# Reshaping a nanobody against an ExoP galactose-binding-like domain-containing protein

The starting nanobody lays its CDR3 loop along a strand of the target, an ExoP galactose-binding-like domain-containing protein from Alteromonadaceae. CDR1, CDR2 and part of the framework meet nearby loops. All structures and binding outcomes here come from computation rather than experiment.

Target: MLYLSAIMRQSKNIVNFLLITSSLAVASISYANNPLTDYIVEGNPVSPWKLGLGNAFSWSEKVENQQGKTKKGNLSVTPTKRNKQGDAINVKWRGKYADSAWFSILTLNGHKVDISSVEDQAALNLEVRVHRYPNSIAKIGMRCNWKNECKSELPLNALIKNLPKDEWSNLTIPLNCFNQDGQFDFKNLTDIFMISTQGKMEFDIAATYLVGLPQGNTGCKKQ

Starting binder: DVQLVESGGGLVQPGGSLRLSCAASGDTRSIFLMGWYRQAPGKQRELVATIYKSGSTDYADSVKGRFTISRDNAKNTVYLQMNSLRPEDTAVYYCNAGLFRRGSPFADYWGQGTLVTVSS

Computed backbone of the complex, before any changes:
């Protein structure tokens, strides 16, 4: 009789393992994601990271079970399908209200990591499928120390303009692009991303994680 | 590849101490963090302590002030000093290492686990 027990296997692959003892081998199938380097897997934040939604009318609305929306519904998150239903999320900015700076923010936060040792060698990668390019100013940012004074934002329009529409692709941003003025504190990264626009924008996210830059790629570091 | 081998688990009375060790071997140059996780019966695995290549450390609130993570770089070994142990610290403790890889997603490696039982 084979007893099932948990064996944790090394890998970023999502594989369930049965725990195997020396005289009877039972590998417990589980995937363990390291929240220090993997932030979203199959459309789900890796605990303790959480998705949040906000705008001028809502400070922070929760995304639970891949579902959430701002008050009045300008920004929403819903489950979607890459290979099977619920292995990605759809994020949609509706841009409905013409008379306001209705920028709405999708956030990923809830924890703190020190990635300073790889700041010049790594990138943030998002596996995305773009459905609607932004029709207004859009930004992607990071935040440190839980403080708005410690944030850095990049134009998202410029970063995604060459990504194919309705096709999965990688949005890859070297970490040091968020620290071009030397003021960003990667020892205390608290918000993996803040994605915002005042207008319409729609994309799916399946995964978010760190990736090493290719040899010789210095990211946004000059010289 | 990296291999991680934990040791130092055992049975201890409440209020006692244990020191866990995790020895890393293989291609260890790309390790940028190491940490300890634990999993109690019927519970999800939780992060306990992390030590980064920078020297920074971090702890779960439930162990802060009682547990100390440290590193011996010459031996590629991290330690978890566990003081003032409580029955709720009973779990299998797993070592983890996070690795930077050029042109690829980062990788992690896990040890086999070492059992800590805190019981009178």
């Amino acid at each position: 009789m084979l007893y099932l027990s948990a064996i944790m296997r090394q890998s970023k692959n999502i594989v369930n393992f049965l725990l195997i003892t020396s005289s009877l081998a039972v590998a417990s199938i589980s995937y363990a994601n390291n929240p220090l380097t993997d932030y979203i897997v199959e459309g789900n934040p890796v605990s303790p990271w959480k998705l949040g939604l906000g705008n001028a009318f809502s400070w922070s609305e929760k995304v639970e079970n891949q579902q959430g929306k701002t008050k009045k519904g300008n920004l929403s998150v819903t489950p979607t399908k890459r290979n099977k239903q619920g292995d990605a999320i759809n994020v949609k900015w509706r841009g409905k209200y013409a008379d306001s700076a209705w920028f709405s923010i999708l956030t990923l936060n809830g924890h703190k990591v020190d990635i300073s040792s790889v700041e010049d060698q790594a990138a943030l990668n998002l596996e995305v499928r773009v459905h609607r390019y932004p029709n207004s100013i859009a930004k992607i940012g990071m935040r440190c120390n839980w403080k708005n004074e410690c944030k850095s934002e990049l134009p998202l329009n410029a970063l995604i303009k060459n990504l194919p529409k309705d096709e999965w692709s990688n949005l890859t941003i070297p970490l040091n692009c968020f620290n071009q003025d030397g003021q960003f504190d990667f020892k205390n990264l608290t918000d993996i991303f803040m994605i915002s626009t005042q207008g319409k924008m729609e994309f799916d996210i399946a995964a978010t994680y760190l990736v090493g830059l290719p040899q010789g790629n210095t990211g946004c570091k000059k010289q | 590849d990296v291999q991680l081998v934990e040791s130092g688990g055992g049975l201890v009375q409440p209020g006692g101490s244990l020191r866990l060790s995790c020895a890393a071997s293989g291609d260890t140059r790309s390790i940028f963090l190491m940490g300890w996780y634990r999993q109690a019966p019927g519970k999800q695995r939780e992060l306990v302590a992390t030590i980064y290549k920078s020297g920074s450390t971090d702890y779960a609130d439930s162990v802060k002030g009682r547990f100390t993570i440290s590193r011996d770089n010459a031996k590629n070994t991290v330690y978890l000093q566990m003081n003032s142990l409580r029955p709720e610290d009973t779990a299998v403790y797993y070592c983890n290492a996070g690795l930077f890889r050029r042109g690829s997603p980062f990788a992690d490696y896990w040890g086999q686990g070492t059992l800590v039982t805190v019981s009178s």

Numbering runs sequentially along each chain, without an antibody scheme. The CDR3 backbone hydrogen-bonds to target L210, G212 and L213, while binder F106 sits in a largely nonpolar patch. Each design swaps binder residues in the parent, the best design so far.

## D58L and R102H

Problem: In CDR2, D58 grazes target K112. In CDR3, R102 hydrogen-bonds to target Q215 and the L213 backbone. How do leucine at 58 and histidine at 102 fare?

Solution: The calculation strongly disfavors them and finds no reliable pose. Histidine may suit this loop poorly, or leucine may be left exposed to water, but the effects cannot be separated.

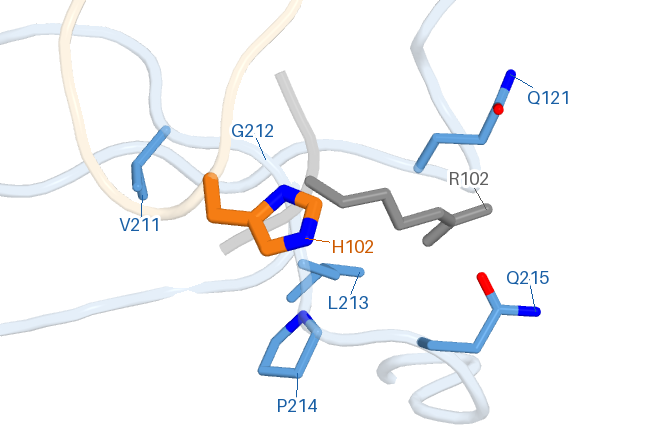
R102H overlaid on the parent's pose near target L213 and Q215, with the old side chain gray, the new one orange and target residues blue. Only one of the repeated predictions is pictured each time, with dashes for its possible hydrogen bonds; only those that persist from model to model count as bonds in the text.

## G98K, R102L and G103L

Problem: In CDR3, G98 has no steady partner, R102 reaches target L213 and Q215, and G103 makes backbone hydrogen bonds with target G212 and L213. What do a lysine and two leucines do?

Solution: The design comes out far behind in the prediction. Its placement is uncertain, so crowding from enlarging two glycines at once is only a possible cause.

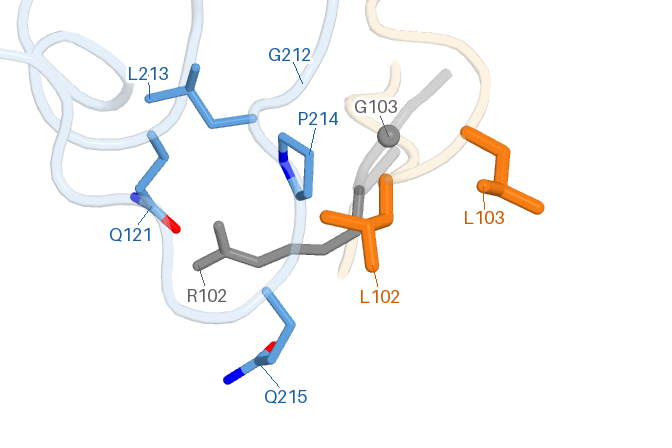
R102L and G103L overlaid on the parent's pose beside target G212 through Q215.

## S54N, S56F and Y109N

Problem: The CDR2 serines S54 and S56 both hydrogen-bond to target D114, while Y109 in CDR3 has no lasting contact. What follows from swapping all three?

Solution: The combination is heavily disfavored, and no dependable pose emerges. Phenylalanine lacks a hydroxyl to offer the carboxylate and asparagine changes the donor's reach, which may disrupt the pairing with target D114.

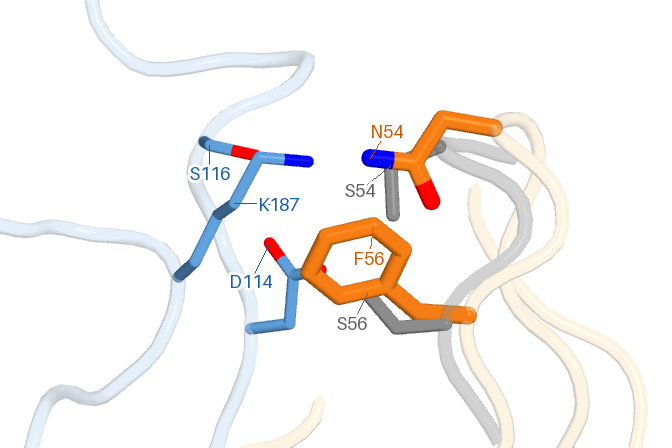
S54N and S56F overlaid on the parent's pose near target D114 and S116.

## G103D and A107V

Problem: G103 bonds through its backbone to target G212 and L213, and A107, also in CDR3, has no steady contact. How do aspartate and valine compare?

Solution: This design comes out ahead in the prediction and becomes the parent. D103 keeps the backbone bonds and also rests against target P214. V107 brushes target R9 and K12, and binder P105 now meets R9 too. Extra contact around a preserved backbone probably helps, though neither swap is tested alone.

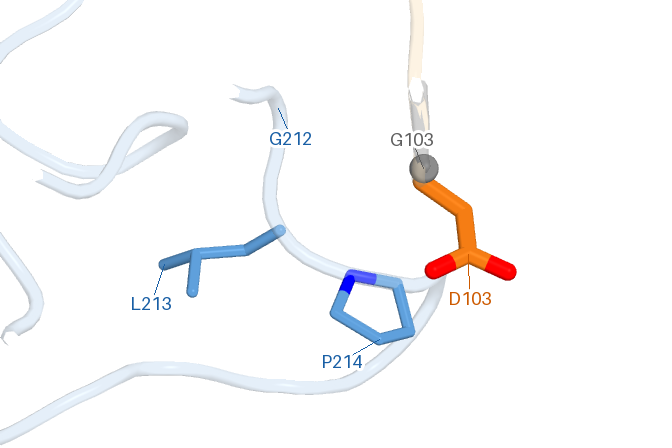
G103D beside target G212, L213 and P214.

## F100N, R102T and D108N

Problem: In the parent's CDR3, F100 touches target V118, Q121 and G212, R102 lies against target P214 and Q215, and D108 forms a salt bridge with target K12. What happens with three neutral polar replacements?

Solution: The calculation favors them, and all three carry forward. N100 retains only target V118, and T102 keeps both of arginine's contacts. N108 trades the salt bridge for hydrogen bonds to target N34 and T37, while binder P105 leaves target R9. An amide can both donate and accept hydrogen bonds, which may suit that polar loop, but credit belongs to the set.

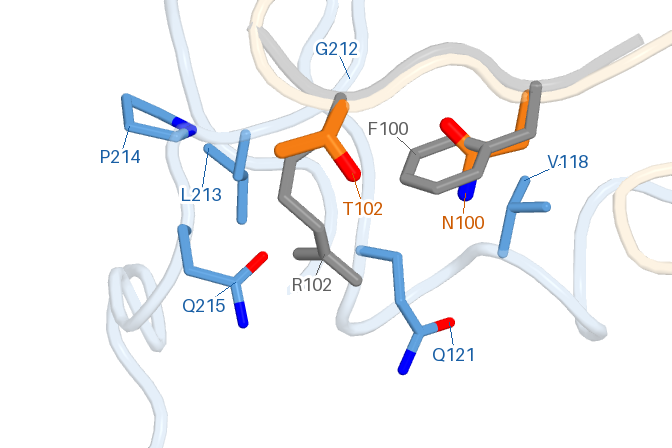
R102T and F100N near target V118, Q121, P214 and Q215.

## N96Q and P105L

Problem: In CDR3, N96 hydrogen-bonds to target N34, and P105 rests on target Y209 and V211. What do longer side chains bring?

Solution: The design falls far behind in the prediction, with no trustworthy pose. Glutamine may overshoot its partner, and removing proline may loosen the loop.

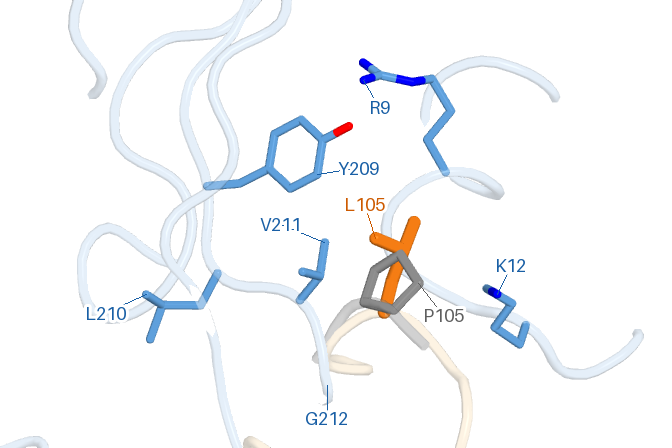
P105L near target Y209 and V211.

## S54Y, S104G and F106Y

Problem: S54 bonds to target D114, and S104 in CDR3 pairs with the target G212 backbone. F106 sits among target T37, V118, A122, L210 and V211, with a backbone bond to L210. How do two tyrosines and a glycine fare?

Solution: They are strongly disfavored by the calculation, which cannot place the binder reliably. Burying a hydroxyl at 106 could be costly, as could bulk at 54 or flexibility at 104.

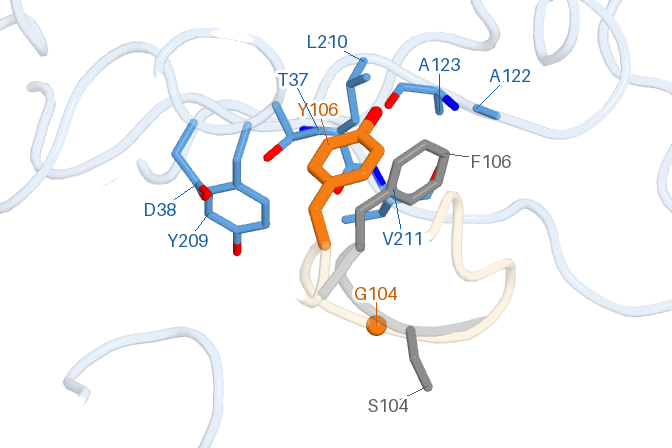
F106Y and S104G overlaid on the parent's pose near target T37, A122 and L210.

## G98A, N100L and S104E

Problem: G98 lacks a steady contact, N100 touches target V118, and S104 bonds to the target G212 backbone. What do alanine, leucine and glutamate change?

Solution: The prediction puts this design ahead, making it the parent. A98 grazes target N34 and T37, L100 leans on target Q121, and E104 preserves the backbone bond. Binder F32 in CDR1 also gains target D114 and I115, suggesting a snugger overall fit.

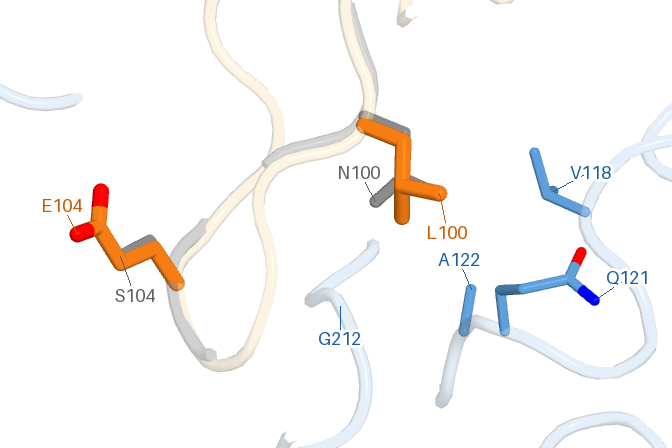
N100L and S104E near target V118, Q121 and G212.

## F32R, S54N and T102V

Problem: F32 contacts target T37, D114, I115 and V118. S54 bonds to target D114, and T102 lies against target P214 and Q215. How does this trio of swaps compare?

Solution: It comes out far behind in the prediction and yields no convincing pose. Arginine may fit poorly against the ring's nonpolar neighbors, though the other swaps could also contribute.

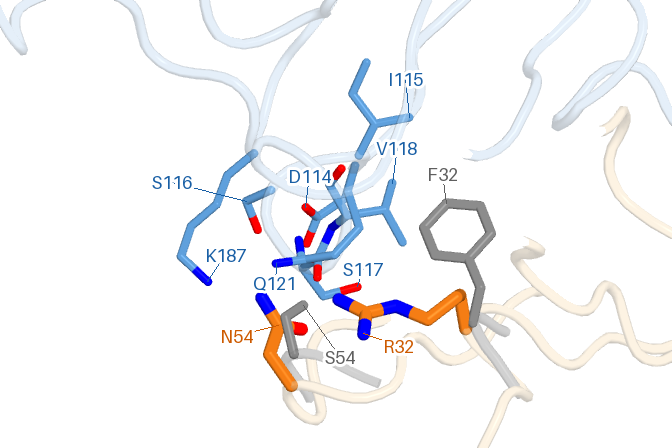
F32R and S54N overlaid on the parent's pose near target D114, I115 and V118.

## D58W, L100V and F106L

Problem: D58 brushes target K112, L100 meets target Q121, and F106 occupies the patch around target V118 and A122. What comes of enlarging the first and shrinking the others?

Solution: The design is disfavored by the calculation. W58 reaches target H111, and V100 shifts to target V118. L106 keeps its backbone bond but loses target V118 and A122, while binder F32 loses target D114 and I115. Leucine plausibly underfills the patch.

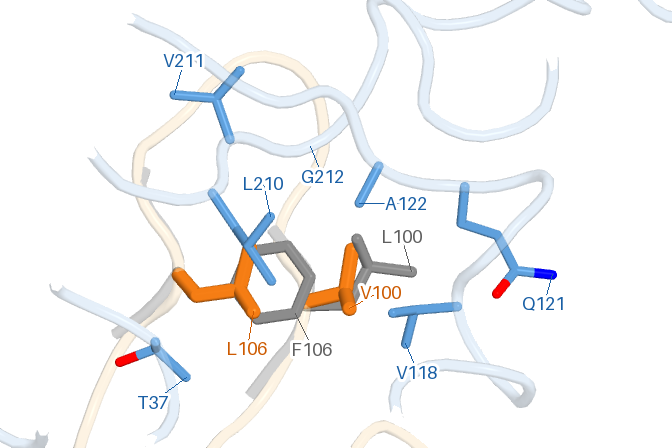
F106L and L100V near target V118, A122 and L210.

## T50S, F106S and N108I

Problem: T50 in CDR2 touches target L36, F106 fills the nonpolar patch, and N108 bonds to target N34 and T37. What do two serines and an isoleucine do?

Solution: The calculation heavily disfavors them and leaves the pose unresolved. Serine probably cannot replace the ring's nonpolar surface, and isoleucine's side chain cannot hydrogen-bond.

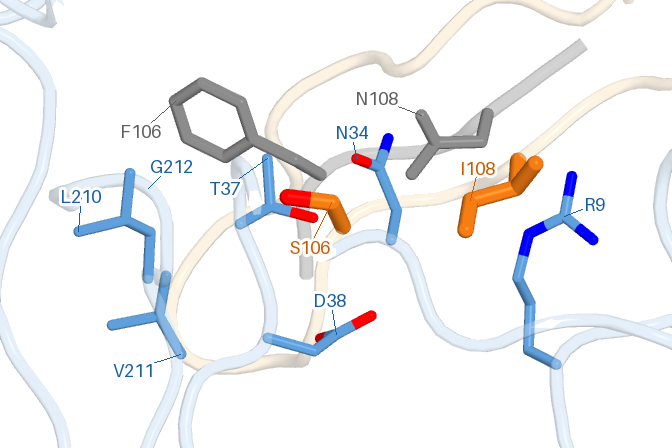
F106S and N108I near target N34, T37 and L210.

## S56Y, L100M and P105A

Problem: S56 bonds to target D114, L100 meets target Q121, and P105 touches target Y209 and V211. How do tyrosine, methionine and alanine fare?

Solution: They land far behind in the prediction. Y56 bonds to target K112 and merely rests against D114, while A105 loses target V211. M100 adds target V118 and binder W110 gains target N34, but binder F32 loses target D114. The gains apparently do not repay losing the serine bond and proline ring.

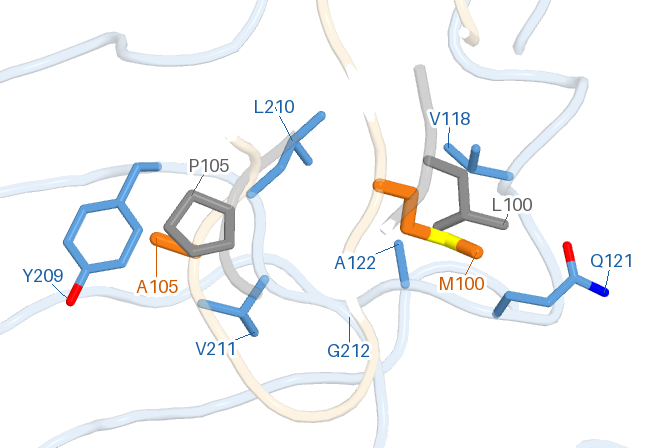
L100M and P105A near target V118, Q121, Y209 and V211.

## S56Y and N108K

Problem: S56 hydrogen-bonds to target D114, and N108 to target N34 and T37. What happens with tyrosine and lysine?

Solution: The pair is strongly disfavored by the calculation. Y56 again bonds to target K112, and K108 forms a salt bridge with target D38, both giving up the original bonds. Binder F32 loses target D114, and framework R45 loses target A32. The new pairings seem worth less than those they displace.

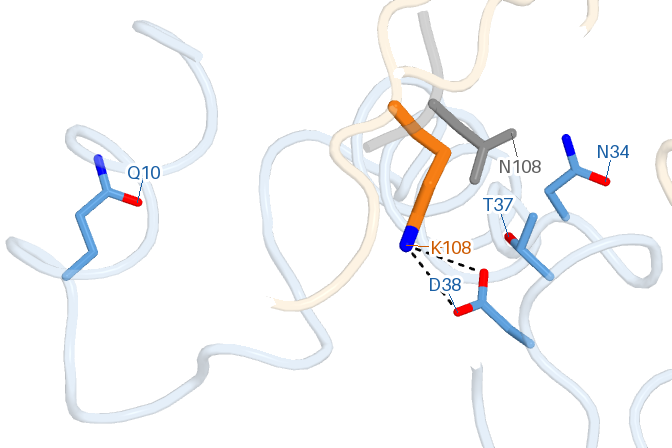
N108K near target N34, T37 and D38.

## F32H, Y52M and N108S

Problem: F32 touches target T37, D114, I115 and V118, and Y52 in CDR2 covers target V113 and D114. N108 bonds to target N34 and T37. How do histidine, methionine and serine compare?

Solution: The prediction leaves them far behind. H32 bonds to target S117 and keeps V118, M52 meets target D114 and I115, and S108 only grazes target N34. Binder S54 loses its bond to target D114, while binder L47 and T102 lose target L36 and P214, respectively. Such scattered losses suggest a loosening across the interface.

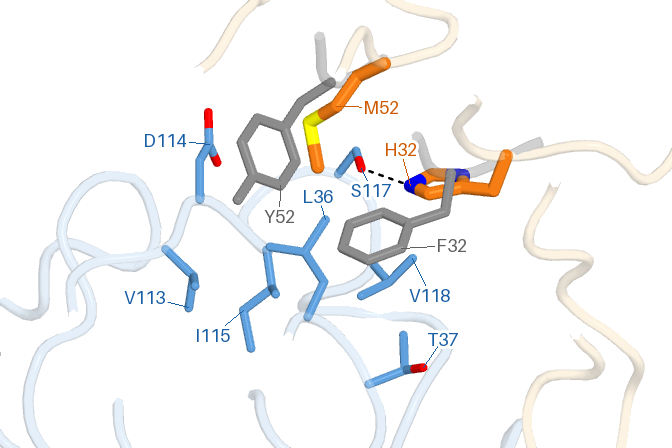
F32H and Y52M near target D114, I115, S117 and V118.

## The resulting design

The best design carries G98A, F100L, R102T, G103D, S104E, A107V and D108N. It comes out far ahead of the start in the prediction, with a confidently modelled interface.

Final binder: DVQLVESGGGLVQPGGSLRLSCAASGDTRSIFLMGWYRQAPGKQRELVATIYKSGSTDYADSVKGRFTISRDNAKNTVYLQMNSLRPEDTAVYYCNAALLRTDEPFVNYWGQGTLVTVSS

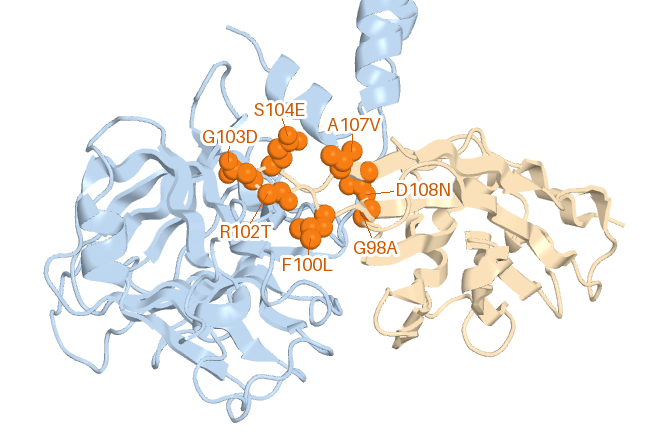
The final complex, with the target pale blue, the binder pale orange and side chains that differ from the start as orange spheres.

## What this target wants

The predictions favor a CDR3 backbone paired with target L210, G212 and L213, with proline at binder position 105 and phenylalanine at 106. They also favor keeping binder F32 and Y52 against the target's D114 loop, with small hydroxyl donors at 54 and 56. Asparagines at binder 96 and 108 suit the polar loop around target N34.

Binder positions 98, 100, 102 to 104 and 107 offer room for change. The favored set has modest nonpolar residues at 98, 100 and 107, threonine at 102, and acidic residues at 103 and 104. Because swaps always come in groups, these preferences are inferences. The predictions argue against shrinking 106, putting large rings at 56, making 32 polar, or trading established hydrogen bonds for new contacts elsewhere.